# Designing a minibinder for the Tol-pal system-associated acyl-CoA thioesterase

The target is the Tol-pal system-associated acyl-CoA thioesterase from Pseudomonadota.

Target sequence: MSSGRHSFELRIYYEDTDHGGVVYYANYLKYMERARTEFMRGFGINLDQLQSDAGILFAVTEAHVHYRRPARFNDALSVYSELTHARGARLGFRQTVMRDNEILVEGNINLACIDTQGQARRIPQDVLNKIGQALSPGKETRKQT

Starting binder sequence: DREELEKLARELAKEKGVKVEVEEDGDDFRFTFEFPNGTRYIQTVQSLEDAIRIARHFVKNPAELLFFFRLQ

Predicted complex (target, then binder):
Amino acid sequence: MSSGRHSFELRIYYEDTDHGGVVYYANYLKYMERARTEFMRGFGINLDQLQSDAGILFAVTEAHVHYRRPARFNDALSVYSELTHARGARLGFRQTVMRDNEILVEGNINLACIDTQGQARRIPQDVLNKIGQALSPGKETRKQT
Amino acid sequence: DREELEKLARELAKEKGVKVEVEEDGDDFRFTFEFPNGTRYIQTVQSLEDAIRIARHFVKNPAELLFFFRLQ
């Protein structure tokens, strides 16, 4: 992984786990959502401001998540996020939940830019300008190319 | 214990507000959750034991499926 990838850190507490001592699978989606929010914040995009000023938000349209190994109480996790595409109304992330150097969960998350009525909207150009810095031509295997 | 997974999958298919499908492909078990607005969540695990654990969890906690509907 390149040294420029975004990371979001968290620790697992008992509230995150089931009686078997492993993290509830739905919680990984929550950690990934927090990581995406902080990714955007790191590029100067405050999602609450975007909604209040432009009437738009990003909503998940499809998520593919592969659970390889569970996290457990007291694990320290890193959620790494990479922007895979951003064009038109579409935004995508590859996200990996890691414990040290061990991959626990991998996700490919597709989002759409929508208004408050759920209608697709183009991603504002200023947003594309800010996050476009995170798109690396060499990082993503593009289906078109 | 495939009978257990099949029983649990039938229970999951009864959940309102979400269409649930469970498929086996080799050692992989894939859950597809599709919501009324067309949003899809695909969850894959790599063992029968993990598949049963997931299915049991959602049968016991159906409200957690509705959480996926609201992710941003």
């Amino acid at each position: 992984m390149s040294s420029g990838r975004h990371s979001f850190e968290l620790r697992i507490y008992y509230e995150d786990t089931d009686h078997g001592g492993v993290v509830y699978y739905a919680n990984y989606l929550k950690y990934m959502e927090r990581a995406r929010t902080e990714f955007m914040r790191g590029f100067g995009i405050n999602l609450d401001q975007l909604q209040s000023d432009a009437g738009i938000l990003f909503a998940v349209t499809e998520a593919h998540v592969h659970y390889r190994r569970p996290a457990r109480f007291n694990d320290a996790l890193s959620v790494y996020s990479e922007l895979t595409h951003a064009r038109g109304a579409r935004l995508g992330f590859r996200q990996t939940v890691m414990r040290d150097n061990e991959i626990l969960v991998e996700g490919n998350i597709n989002l759409a830019c929508i208004d408050t009525q759920g209608q697709a909207r183009r991603i504002p150009q200023d947003v594309l300008n800010k996050i476009g810095q995170a798109l690396s031509p060499g990082k993503e295997t593009r289906k078109q190319t | 214990d495939r009978e257990e997974l099949e029983k649990l999958a039938r229970e999951l298919a009864k959940e309102k507000g979400v269409k649930v499908e469970v498929e086996e492909d080799g050692d992989d078990f894939r859950f597809t959750f599709e919501f009324p607005n067309g949003t899809r969540y695909i969850q894959t695990v790599q063992s029968l034991e993990d598949a049963i654990r997931i299915a049991r969890h959602f049968v016991k906690n159906p409200a957690e499926l509705l959480f996926f509907f609201r992710l941003q």

All structures and effects on binding described here are computed predictions, and none has been measured.

## The paired strands and their surroundings

Problem 1. How does the starting binder respond to I42->V in strand 3 and I54->L in helix 2?

Solution. Predicted affinity is higher, so this design becomes the template, the best so far and the basis for the next trial. V42 keeps the backbone hydrogen bonds to target A63 and V65 and the contact with target H64, but no longer reaches target E62. L54 rests against target Y25, as isoleucine did. Binder Q46 and R53 gain contacts with target R68 and Y25, respectively. The fit may be subtly better, though neither mutation can be credited alone.

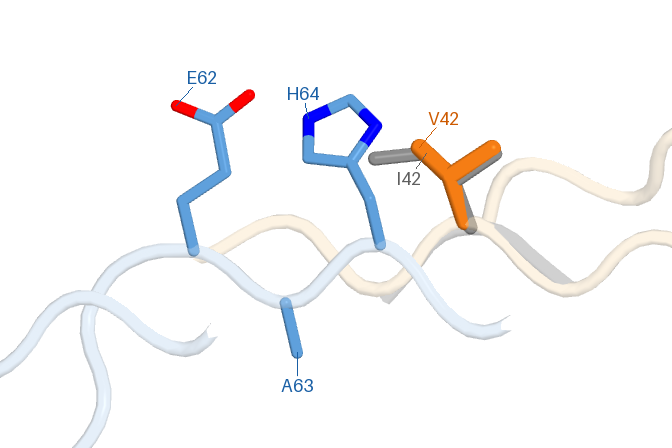
I42->V beside target E62, A63 and H64, with the old side chain gray, the new one orange and target residues blue. Dashes in these pictures mark polar contacts in a single prediction; a bond that most other predictions lack is treated as absent in the text.

Problem 2. What follows from R53->E in the binder's helix 2?

Solution. The design ranks worse, and the template stands. R53 forms a salt bridge with target D18 and lies against target Y25, whereas E53 makes no lasting contact. Reversing the charge probably turns attraction to D18 into repulsion.

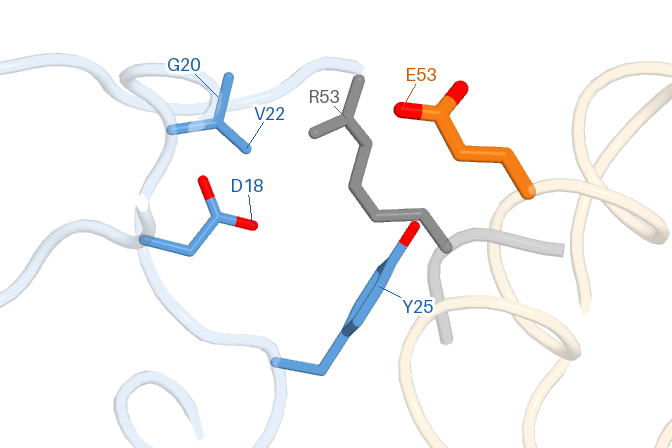
R53->E with target D18, G20, V22 and Y25.

Problem 3. How does the binder fare with R40->P in strand 3 and L71->I near its C-terminus?

Solution. It comes out far behind in the prediction, with no reliable bound arrangement. In the template, R40 makes backbone hydrogen bonds to target T61 and A63 and a salt bridge to target E62, while L71 touches target L29, E33 and V60. Proline has neither an amide hydrogen nor a charge, so disrupted strand pairing is a plausible cause, although the branching of isoleucine may also matter.

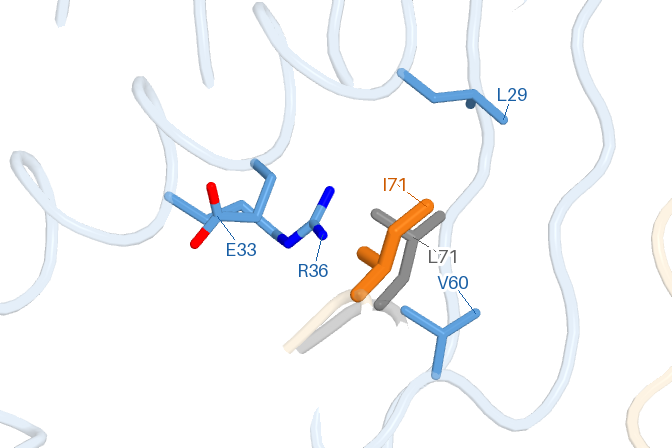
L71->I with target L29, E33, R36 and V60.

Problem 4. What is the effect of Q46->W in the loop after strand 3, together with D50->F in helix 2?

Solution. The pair is expected to reduce affinity greatly. W46 extends the glutamine's contact with target R68 to target Y67 and P70. F50 leans on target Y25, but gives up the aspartate's hydrogen bond to it. Binder Q43 also loses its hydrogen bond to target Y67, and binder R53 leaves Y25. The bulky rings may displace useful neighbours.

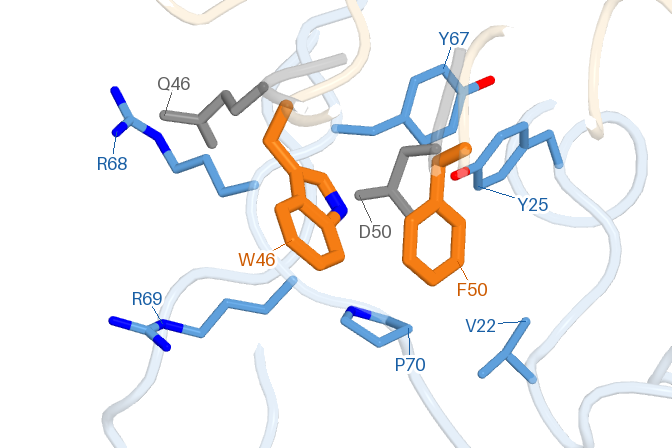
Q46->W and D50->F near target Y25, Y67, R68 and P70.

Problem 5. What does Q43->R do in the binder's strand 3?

Solution. This design ranks far worse and cannot be placed on the target with confidence. Q43 lies against target Y67 and hydrogen-bonds to it. The longer, charged arginine probably cannot fit where the neutral amide does.

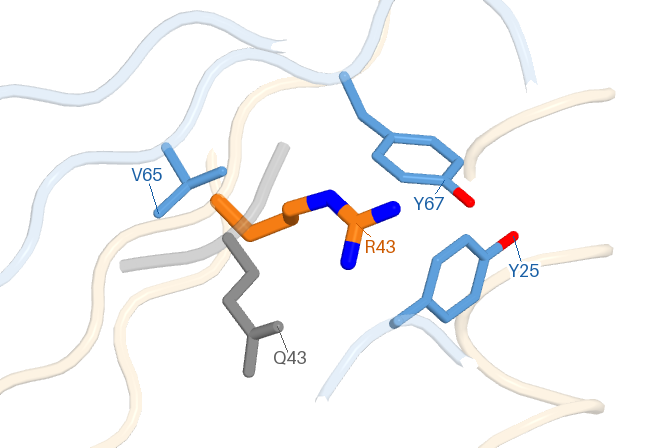
Q43->R with target Y25, V65 and Y67.

Problem 6. How do T44->D in strand 3 and F68->Y in helix 3 compare with the template?

Solution. Predicted affinity is lower. D44 preserves backbone pairing with target V65 and Y67 and adds hydrogen bonds to target H64 and H66. Binder Y68 touches target L29, as phenylalanine did. However, binder R53 loses target Y25, and binder Q72 loses target E33 and L57. Aspartate's poor strand propensity, or a hydroxyl on a nonpolar patch, might outweigh the added bonds.

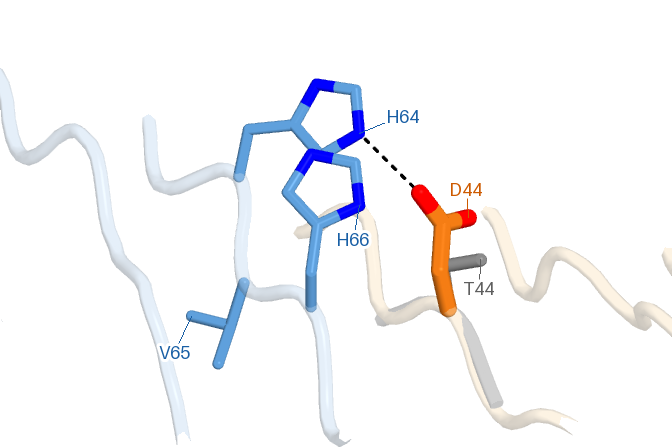
T44->D with target H64, V65 and H66.

## Helix 3 opposite target A26 and K30

Problem 7. What happens with E64->M in the binder's helix 3?

Solution. The design comes out ahead in the prediction and becomes the template. Glutamate only grazes target A26 and K30, while methionine settles against both. Its flexible, nonpolar chain likely suits the alanine methyl and the hydrocarbon part of lysine. In helix 2, binder L54 gains contact with target Y67, and binder H57 gains hydrogen bonds to target D18 and the Y25 backbone.

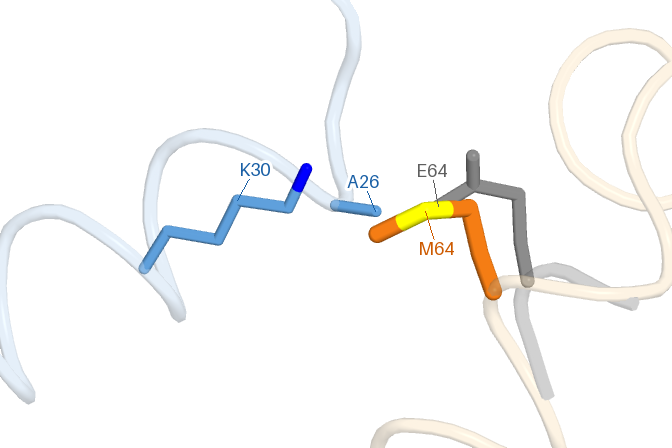
E64->M with target A26 and K30.

Problem 8. What does M64->A do at the same binder position?

Solution. It is expected to reduce affinity, so methionine stays. Alanine just brushes target A26 and misses K30, and binder H57 loses its hydrogen bonds to target D18 and Y25. Removing the glutamate's charge is apparently not enough: the side chain also needs reach.

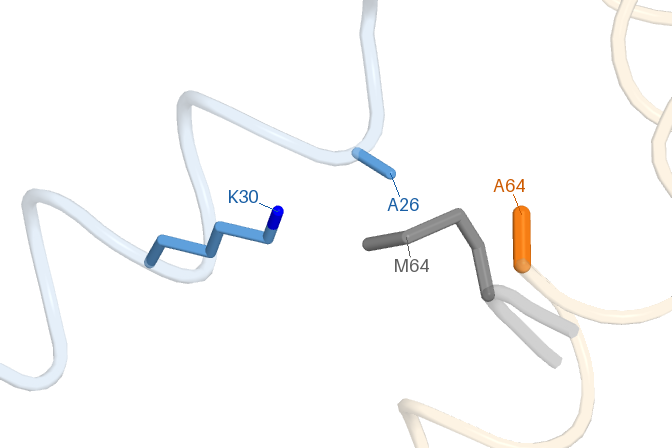
M64->A with target A26 and K30.

## Strand 3 and helix 2

Problem 9. How does the template respond to Y41->D in strand 3 and L54->I in helix 2?

Solution. Predicted affinity is much lower. Y41 covers target L29, V60 and A63, whereas D41 retains only a faint contact with A63. I54 meets target Y25 and Y67 just as leucine does, though binder V45 loses Y25 and binder L71 loses its backbone bond to target V60. A charge on the nonpolar patch is the likelier culprit, but this trial does not separate the mutations.

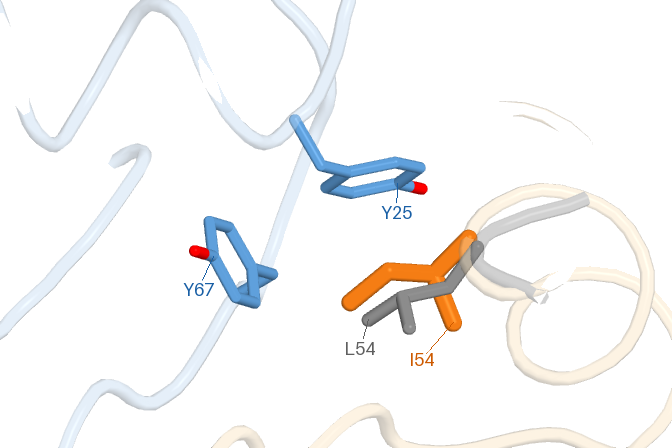
L54->I with target Y25 and Y67.

Problem 10. What results from R40->Q and V42->Q, both in the binder's strand 3?

Solution. The design ranks worse. Both glutamines maintain the backbone pairing, and Q42 still touches target H64, but Q40 lacks the salt bridge to target E62. Binder L71 and Q72 also lose backbone hydrogen bonds to the target. The missing charge pair may contribute, as may the loss of strand-favoring valine.

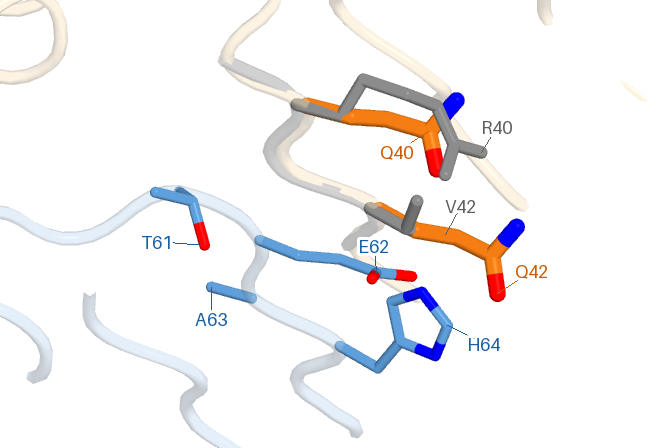
R40->Q and V42->Q with target T61, E62, A63 and H64.

Problem 11. How does H57->S in the binder's helix 2 fare?

Solution. It falls behind the template in the prediction. Histidine nestles against target D18, Y24 and Y25, hydrogen-bonding to D18 and the Y25 backbone. Serine still touches Y24 and bonds to the backbone of target Y25 and A26, but loses D18. It seems too small to replace the ring fully.

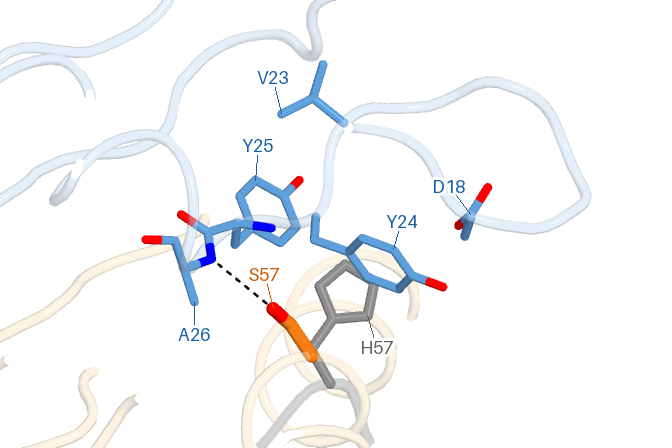
H57->S with target D18, Y24, Y25 and A26.

## The binder's termini

Problem 12. What is the effect of D1->S at the binder's N-terminus?

Solution. Predicted affinity is about the same, and the template is kept. Neither residue makes a persistent contact with the target, which probably explains the indifference.

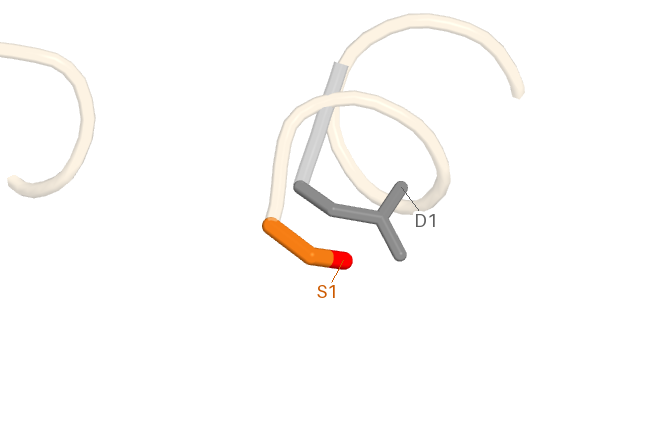
D1->S, with no target residue near enough to be drawn.

Problem 13. What is the effect of Q72->R at the binder's C-terminus?

Solution. The design ranks about level, so Q72 stays. Both residues hydrogen-bond through their backbone to target E33 and R36 and touch target L57. Arginine swaps a contact with target F58 for one with A59. Since the bonds come from the main chain, the side chain may matter little.

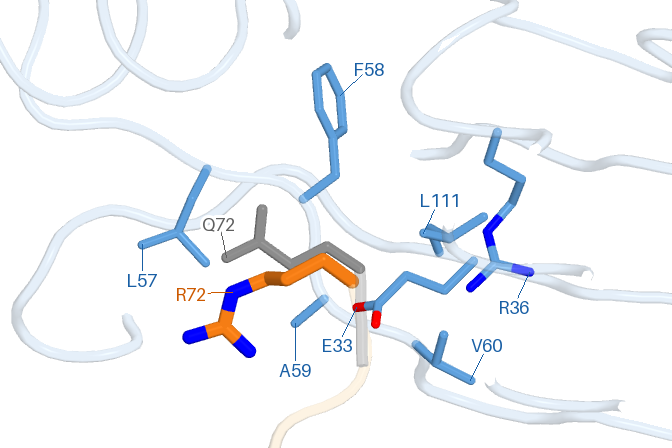
Q72->R with target E33, R36, L57, F58 and A59.

## Contacts along the target's strand and helix

Problem 14. How do V42->D in strand 3 and M64->P in helix 3 affect the binder?

Solution. Together they are expected to reduce affinity. D42 keeps the strand pairing and adds a hydrogen bond to target H64. Binder P64 touches target A26 but not K30. Binder Y41, F67 and L71 lose contact with target V60, K30 and E33, respectively. Proline may shift helix 3, and aspartate may weaken the strand, so either could be responsible.

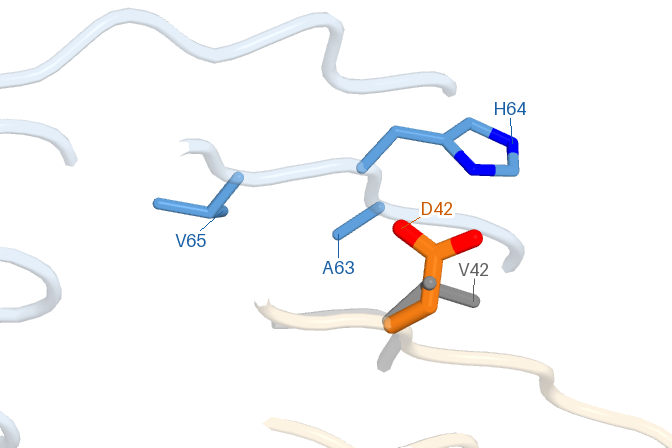
V42->D with target A63, H64 and V65.

Problem 15. What follows from T44->V in strand 3 and F68->I in helix 3?

Solution. The prediction is essentially unchanged, and neither mutation is carried forward. V44 retains backbone bonds to target V65 and Y67 and contact with target H66, while binder I68 still meets target L29. Compared with trial 6, this suggests that a branched residue at 44 and a nonpolar one at 68 suffice.

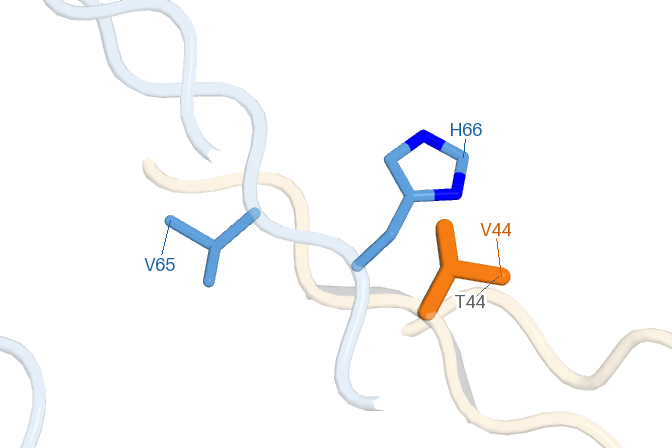
T44->V with target V65 and H66.

Problem 16. What does H57->L do in the binder's helix 2?

Solution. Predicted affinity is far lower. Leucine holds none of histidine's contacts with target D18, Y24 and Y25. Binder R53, L54 and F58 also lose target Y25, Y67 and A26, respectively. Because serine costs less, hydrogen bonding appears to matter more here than bulk.

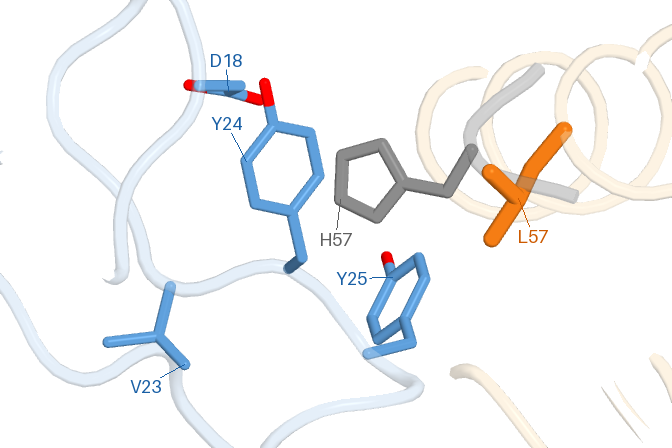
H57->L with target D18, V23, Y24 and Y25.

Problem 17. How does D50->A in the binder's helix 2 compare?

Solution. It comes out roughly even in the prediction, and D50 is retained. In this template, aspartate only skims target Y25, as does alanine, and binder R53 picks up a hydrogen bond to that tyrosine. The aspartate seems dispensable, hinting that the setback in trial 4 owes more to added bulk.

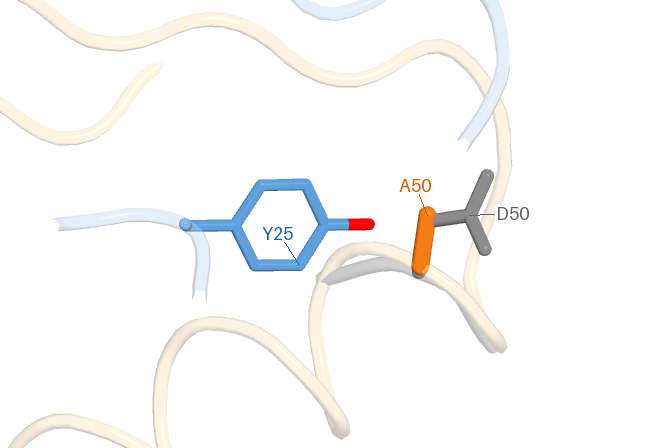
D50->A with target Y25.

Problem 18. What results from Y41->L in strand 3 and F67->Q in helix 3?

Solution. The pair is expected to enhance affinity, and the design becomes the template. L41 keeps the tyrosine's contact with target L29 but gives up V60 and A63. Binder Q67 only grazes target K30, where phenylalanine lay against it, and binder L71 loses its backbone bond to target V60. These thinner contacts do not explain the gain, and neither mutation is tested alone.

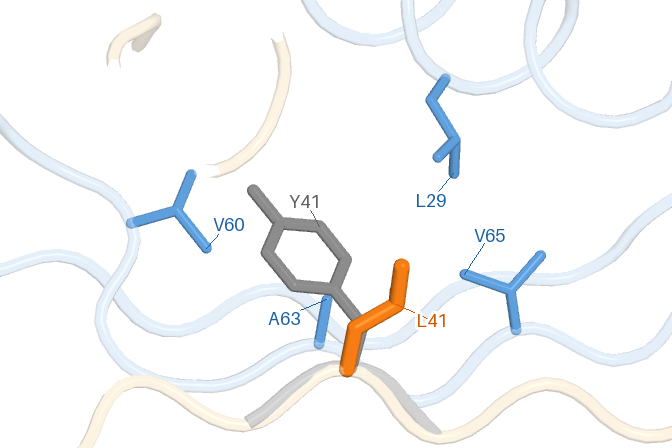
Y41->L with target L29, V60, A63 and V65.

## What the target wants

The best design overall comes from trial 18 and carries Y41->L, I42->V, I54->L, E64->M and F67->Q. It ranks far better than the starting binder, and its interface is predicted with confidence.

Final binder sequence: DREELEKLARELAKEKGVKVEVEEDGDDFRFTFEFPNGTRLVQTVQSLEDAIRLARHFVKNPAMLLQFFRLQ

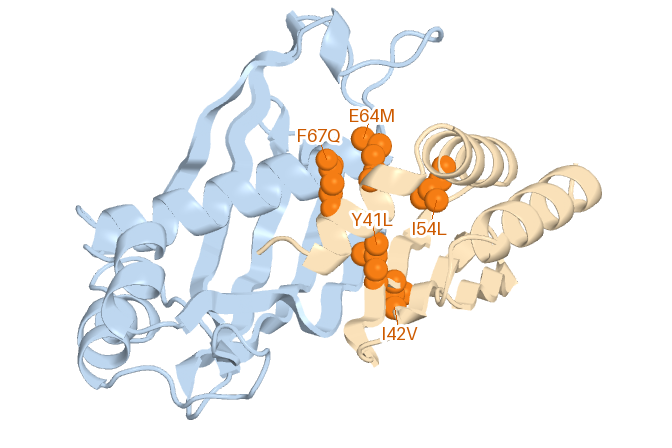
The whole final complex, with the target pale blue, the binder pale orange and side chains that differ from the start as orange spheres.

The predictions favor a binder strand whose positions 40, 42 and 44 pair through the backbone with target T61, A63, V65 and Y67. They favor arginine at 40 opposite target E62, valine at 42, glutamine at 43 against target Y67, and threonine or valine at 44.

In helix 2, the preferred residues are histidine at 57, hydrogen-bonding to target D18 and the Y25 backbone, with arginine at 53 and leucine at 54 against Y25. Target A26 and L29 appear to want nonpolar partners: methionine at binder position 64, leucine at 41, and phenylalanine or isoleucine at 68. Binder positions 1, 50 and 72 tolerate the substitutions tested there singly.

The predictions argue against arginine at 43, glutamate at 53, serine or especially leucine at 57, and alanine at 64. Less certainly, because the evidence comes from paired mutations, they discourage proline at 40 or 64, aspartate within strand 3, and large aromatic residues at 46 and 50.